# Nanobody design against a DUF1508 domain-containing protein

The target is a DUF1508 domain-containing protein from unclassified Candidatus Gracilibacteria.

Target sequence: MYKFRVSLSESKYYYFVLFSETGKVVLNSALYRTLQAVRKAMVSVKYNSSDDLKFEKIESNEKYFFTLKAGNDQIIGTSENYDSLKEVEEAIEGFKTNVGNSEVEENFSDKGWFCK

Starting nanobody, numbered sequentially along the chain: QVQLVESGGGSVQAGGSLRLSCAASGTTLSSYNIGWFRQAPGKEREGVAALYAREGVTYYADSVKGRFTVSLDNAKNTVYLQMNSLKPEDTALYYCAAANPRLFGRLNSGIYAYWGQGTQVTVSA

All structures and outcomes here are computed predictions, and none has been checked by experiment.

## Step 1: N108Q/S109A/Y112I

With N108Q/S109A/Y112I in CDR3, predicted affinity rises over the starting design. Binder Asn108 hydrogen-bonded to the target's Ser79 backbone and to Asn81; the longer glutamine rests against Asn81 and bonds to its backbone. Binder position 109 trades a hydrogen bond with target Asn81 for a backbone bond to Asn61. Binder Ile112 keeps the tyrosine's backbone bond to target Asn61, suggesting that the ring is dispensable. The individual contributions cannot be separated, and all three substitutions carry forward into the current lead.

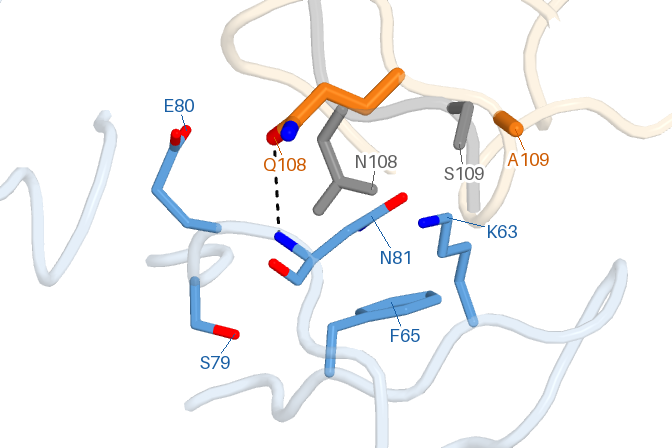
N108Q/S109A near target Lys63, Phe65 and Ser79 to Asn81, with old side chains gray, new ones orange and target residues blue. These views use one predicted model apiece and draw its polar contacts as dashes; only those that persist from model to model count as bonds in the text.

## Step 2: F104G/R106H/G110A

F104G/R106H/G110A in CDR3 makes predicted affinity fall sharply, and the variant cannot be placed reliably on the target. In the current lead, binder Phe104 lies across target Asn28 to Ala30 and Ile75 to Thr78, a broad surface that glycine cannot cover. Binder Arg106 forms a salt bridge with target Glu80, and binder Gly110 makes backbone hydrogen bonds to target Ser60 and Asn81. Losing the ring is a plausible cause, though not an isolated one. The lead is unchanged.

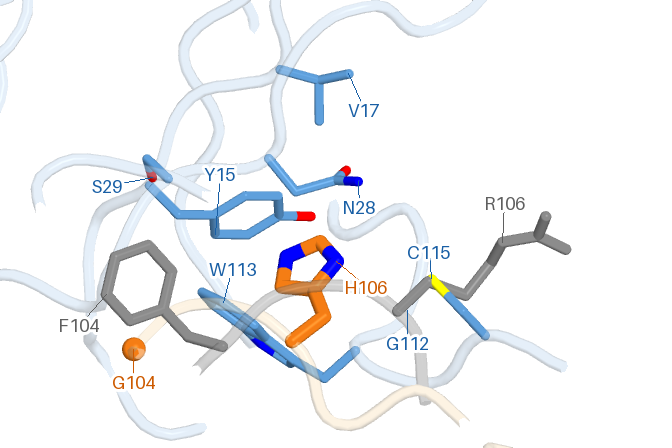
F104G/R106H with target Tyr15, Val17, Asn28, Ser29 and Trp113.

## Step 3: R106H/I111F

Predicted affinity rises with R106H/I111F in CDR3. Binder His106 replaces the salt bridge to target Glu80 with a hydrogen bond. Binder Ile111 touched only target Phe65, whereas the broader phenylalanine also reaches Thr78 and Asn81, probably filling this patch more completely. Elsewhere, binder Leu103 gains contact with target Thr78, and a close approach of like charges between binder Glu44 and target Asp83 disappears. Histidine is tolerated here, so the loss in step 2 more likely came from its companions. This variant becomes the current lead.

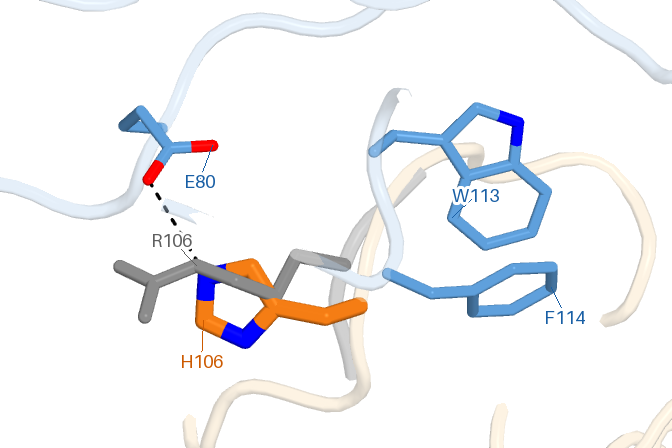
R106H beside target Glu80, Trp113 and Phe114.

## Step 4: E55D/A109E

E55D/A109E, spanning CDR2 and CDR3, brings a steep fall in predicted affinity and leaves the binding geometry uncertain. Binder Glu55 lies against target Tyr13 and Leu31, and aspartate would bring its charge closer to the backbone while offering those residues less nonpolar surface. At binder position 109, glutamate adds length and charge beside the backbone bond to target Asn61. Neither is kept.

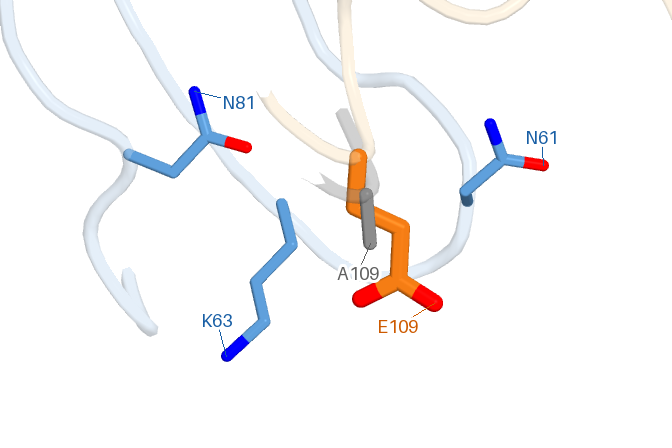
A109E overlaid on the earlier pose, with target Asn61, Lys63 and Asn81.

## Step 5: E55M/A109V

For E55M/A109V, at the same two positions, predicted affinity rises. Binder Glu55 touched target Tyr13 and Leu31; methionine nestles among Ser9, Tyr15, Leu31 and Trp113, and forms backbone-to-backbone hydrogen bonds with Glu10 and Ser11. A flexible, uncharged chain plausibly suits these largely hydrophobic neighbors better than an acid does.

Binder Val109 retains the backbone bond to target Asn61 and adds contact with Asn61 and Lys63. Binder Arg54 also picks up contacts with target Ser11 and Leu31. The pair shares the credit and joins the current lead.

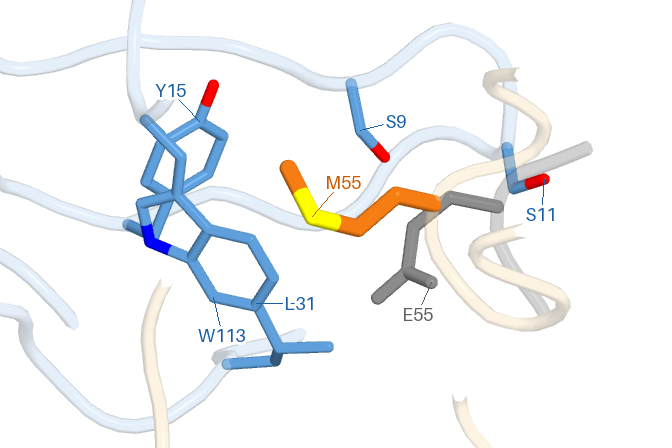
E55M among target Ser9, Ser11, Tyr15, Leu31 and Trp113, with the old binder overlaid on the new pose.

## Step 6: G56L/V109R

G56L/V109R lowers predicted affinity drastically, with no dependable model of the complex. Binder Gly56 in CDR2 hydrogen-bonds through its backbone to target Ser11, and leucine may restrict the conformation this requires. In CDR3, arginine would put a long, positive side chain where valine touches target Lys63. Since glutamate here also accompanied a loss, a compact neutral residue may fit best. The current lead stands.

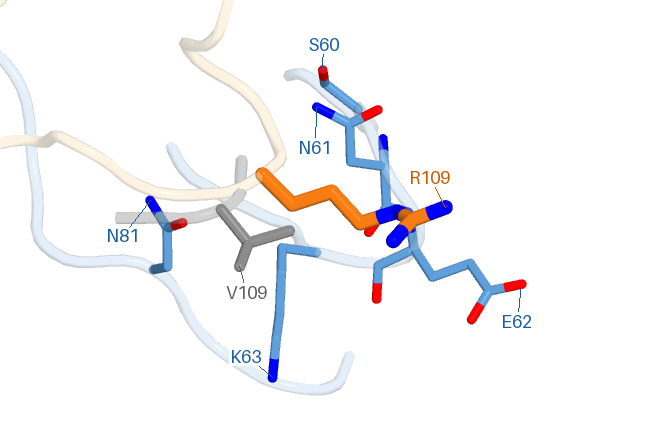
V109R overlaid on the earlier pose, near target Ser60 to Lys63 and Asn81.

## Step 7: R54S/F104H

Predicted affinity falls a long way with R54S/F104H, and the model no longer settles on a binding mode. Serine could keep the backbone bond from binder Arg54 in CDR2 to target Ser11, but probably not the contact with Leu31. Histidine at binder position 104 is smaller and more polar than phenylalanine, and may cover target Ala30 and Ile75 less well. Both are dropped.

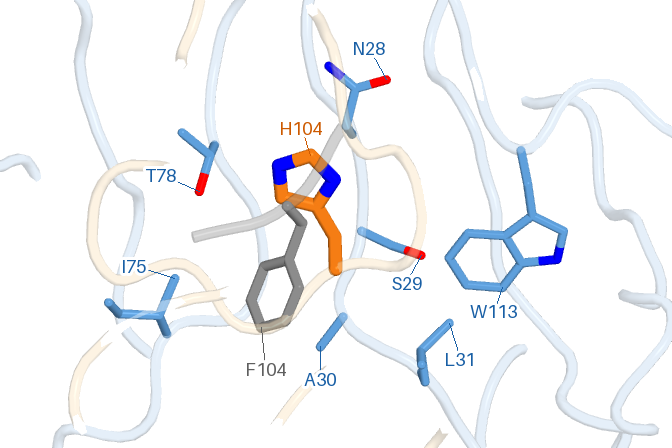
F104H with target Asn28 to Leu31, Ile75, Thr78 and Trp113.

## Step 8: R102F/F111L

After R102F/F111L in CDR3, predicted affinity falls heavily and the placement is doubtful. Binder Arg102 touches target Ile75 but sits near the like charge of Lys69, so removing its charge might have helped. Any such benefit may be outweighed at binder position 111, where leucine offers target Phe65, Thr78 and Asn81 less surface than the ring does. The lead stays as it is.

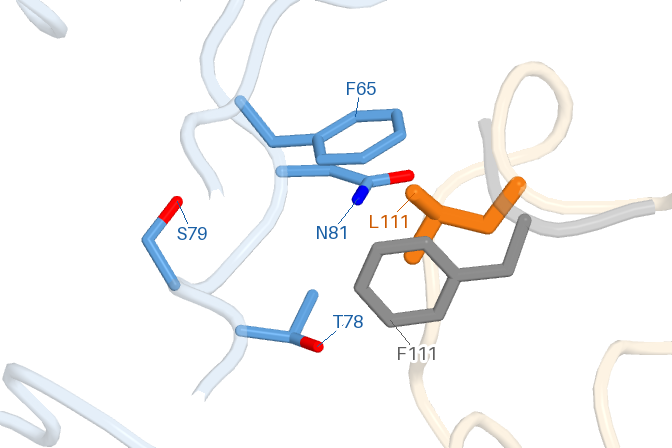
F111L overlaid on the earlier pose, with target Phe65, Thr78, Ser79 and Asn81.

## Step 9: L103T/F111Y

L103T/F111Y in CDR3 gives a large fall in predicted affinity, without a trustworthy arrangement of the two chains. Binder Leu103 and Phe111 both press against target Phe65 and Thr78. Threonine shortens one side chain and tyrosine extends the other, each bringing a hydroxyl to a patch that seems to favor hydrocarbon. Neither carries forward.

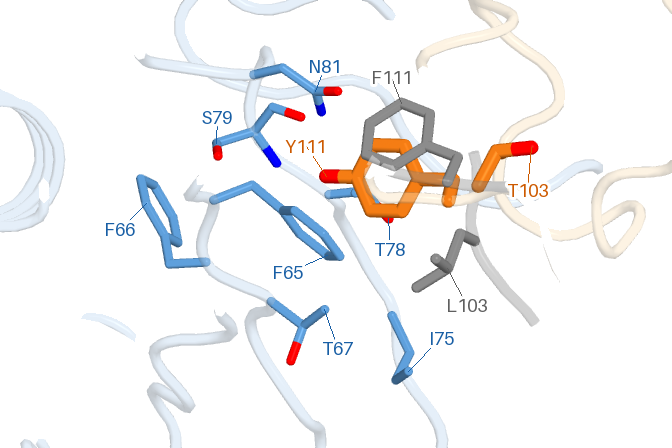
L103T/F111Y overlaid on the earlier pose, with target Phe65, Thr67, Ile75, Thr78 and Asn81.

## Step 10: Y52H/G105R/F111Y

With Y52H/G105R/F111Y, predicted affinity falls far below the current lead, and the binder's position is unresolved. Binder Tyr52 in CDR2 rests on target Trp113 and Phe114, where histidine offers a smaller ring. Binder Gly105 in CDR3 only grazes target Asn28 and Trp113, but there may be no room for arginine. Tyrosine at binder position 111 appears in a second losing combination, which is suggestive without proving it responsible. The lead is retained.

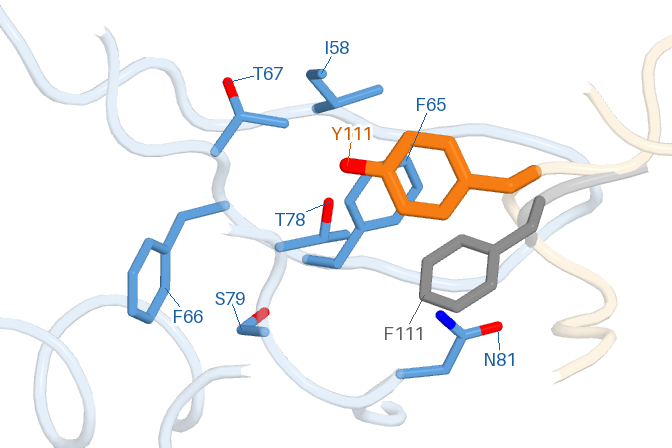
F111Y overlaid on the earlier pose, near target Ile58, Phe65, Thr67, Thr78 and Asn81.

## Step 11: R102Y/H106W

R102Y/H106W in CDR3 sends predicted affinity sharply down and yields no convincing complex. In the current lead, binder His106 hydrogen-bonds to target Glu80 and touches Phe114; the bulkier tryptophan may be unable to do both. Tyrosine at binder position 102 removes the positive charge near target Lys69, yet again no benefit shows. The variant is set aside.

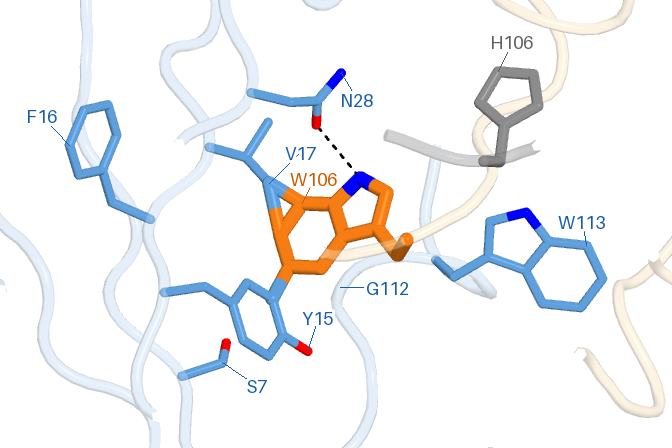
H106W with target Ser7, Tyr15, Val17, Asn28 and Trp113.

## Step 12: R54G/R102D/Q108N

A steep fall in predicted affinity follows R54G/R102D/Q108N, along with an uncertain binding mode. Glycine removes the binder Arg54 side chain that touches target Leu31. Aspartate at binder position 102 could complement target Lys69, but would also sit near Asp73 and offer Ile75 little surface. Binder Gln108 now hydrogen-bonds to target Glu80 as well as the Asn81 backbone, and the shorter asparagine may not reach both. None is adopted.

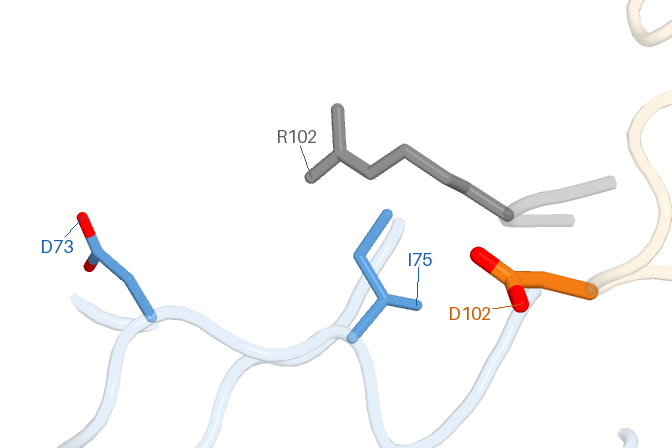
R102D overlaid on the earlier pose, beside target Asp73 and Ile75.

## Step 13: Y52L/I112Q

Predicted affinity falls severely for Y52L/I112Q, whose placement is unreliable. Leucine removes the ring that binder Tyr52 sets against target Trp113 and Phe114. Binder Ile112 bonds to target Asn61 through its backbone, which glutamine could also do, so the contacts point more toward position 52. The current lead remains.

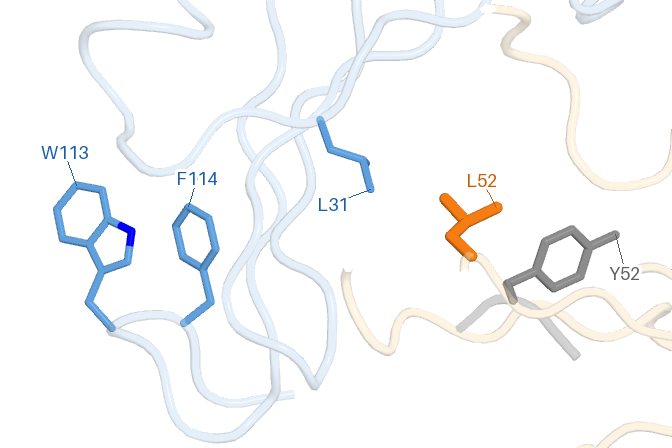
Y52L with target Leu31, Trp113 and Phe114.

## Step 14: F104H/F111I

F104H/F111I in CDR3 causes a large fall in predicted affinity, and no clear binding geometry emerges. Histidine again makes the binder's contact with target Ala30 and Ile75 more polar. Isoleucine restores the binder residue that, before step 3, reached target Phe65 but not Thr78 or Asn81. Two packing sites probably weaken together, and the lead keeps both phenylalanines.

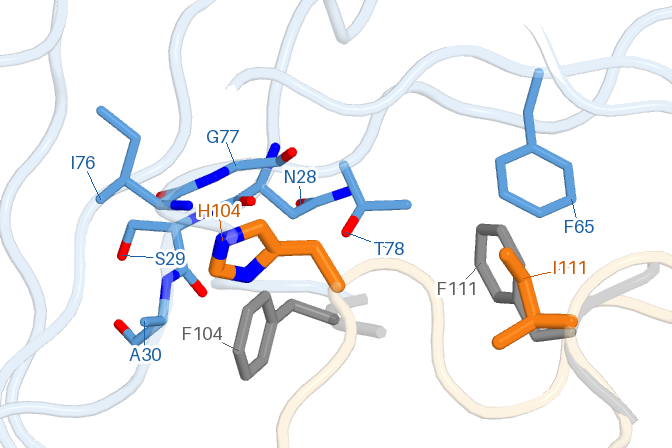
F104H/F111I overlaid on the earlier pose, with target Asn28 to Ala30, Phe65 and Ile76 to Thr78.

## Step 15: R54V/G110Y

With R54V/G110Y, predicted affinity falls steeply and the modelled complex is doubtful. Binder Gly110 comes close enough to target Ser60 and Asn81 for backbone hydrogen bonds, so a tyrosine ring may crowd the site. Even alanine there belonged to a losing variant. Valine at binder position 54 may also be too short to reach target Leu31. Both are discarded.

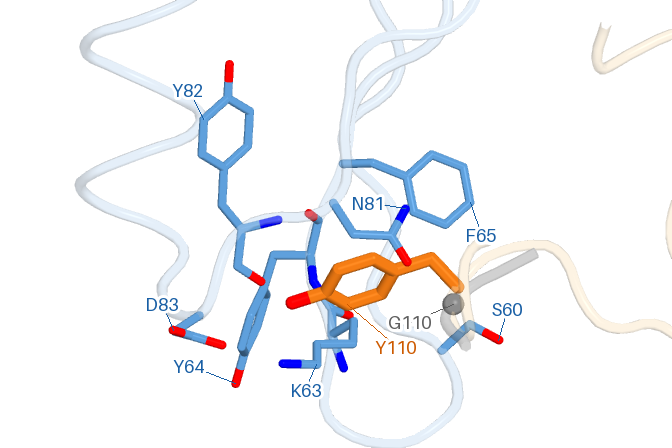
G110Y overlaid on the earlier pose, near target Ser60, Lys63, Phe65, Asn81 and Asp83.

## Step 16: L103P/G105P/F111L

L103P/G105P/F111L in CDR3 lowers predicted affinity greatly, leaving no reliable placement. The prolines flank binder Phe104 and could distort the backbone that hydrogen-bonds to target Thr78. Replacing binder Leu103 and Phe111 probably also thins the packing against target Phe65 and Thr78. The current lead is unchanged.

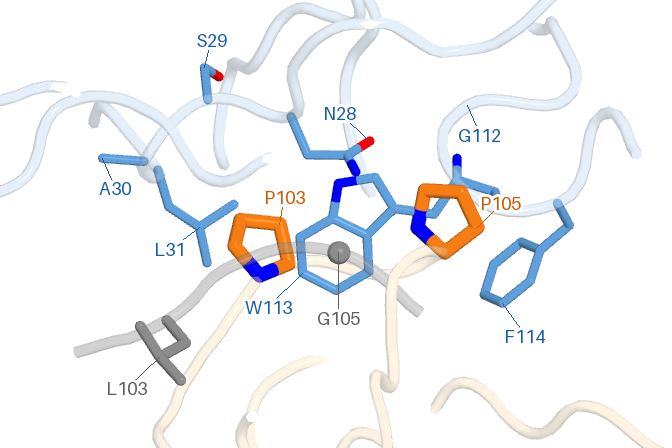
L103P/G105P overlaid on the earlier pose, with target Asn28 to Leu31, Trp113 and Phe114.

## The final design and what the target favors

The best design comes from step 5 and carries E55M/R106H/N108Q/S109V/I111F/Y112I. Its predicted affinity is far above that of the start, and its interface is modelled with confidence.

Final sequence: QVQLVESGGGSVQAGGSLRLSCAASGTTLSSYNIGWFRQAPGKEREGVAALYARMGVTYYADSVKGRFTVSLDNAKNTVYLQMNSLKPEDTALYYCAAANPRLFGHLQVGFIAYWGQGTQVTVSA

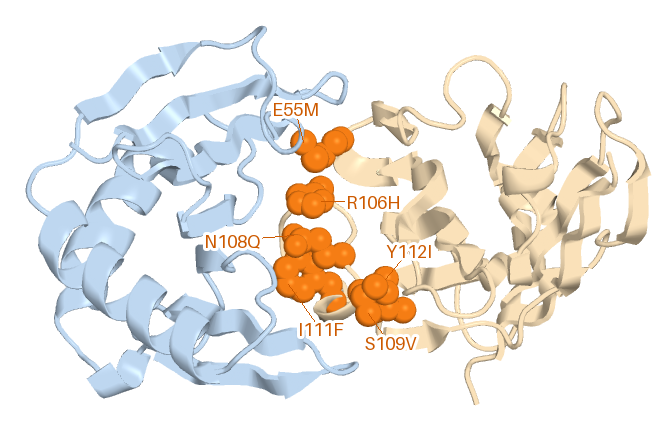
The final complex, with the target pale blue, the binder pale orange and side chains that differ from the start as orange spheres.

Every step combines substitutions, so preferences at single positions remain inferences.

In CDR3, the predictions favor hydrophobic packing: binder Phe104 over target Asn28 to Ala30 and Ile75, and binder Leu103 and Phe111 against target Phe65 and Thr78. The neighboring polar patch suits hydrogen-bonding side chains, with binder His106 and Gln108 meeting target Glu80. Binder positions 109, 110 and 112 bond through their backbones to target Ser60, Asn61 and Asn81, favoring a compact neutral residue at 109 and glycine at 110.

In CDR2, they favor an aromatic binder Tyr52 against target Trp113 and Phe114, and a flexible, nonpolar Met55 against target Tyr15, Leu31 and Trp113. Binder Arg54 and Gly56 add backbone bonds to target Ser11.

The predictions argue against shrinking the binder's packing residues or making them more polar, placing charges at 55 or 109, and replacing the glycines at 56, 105 and 110. Binder Arg102 remains close to target Lys69, but no variant that removes this like-charge pairing improves predicted affinity.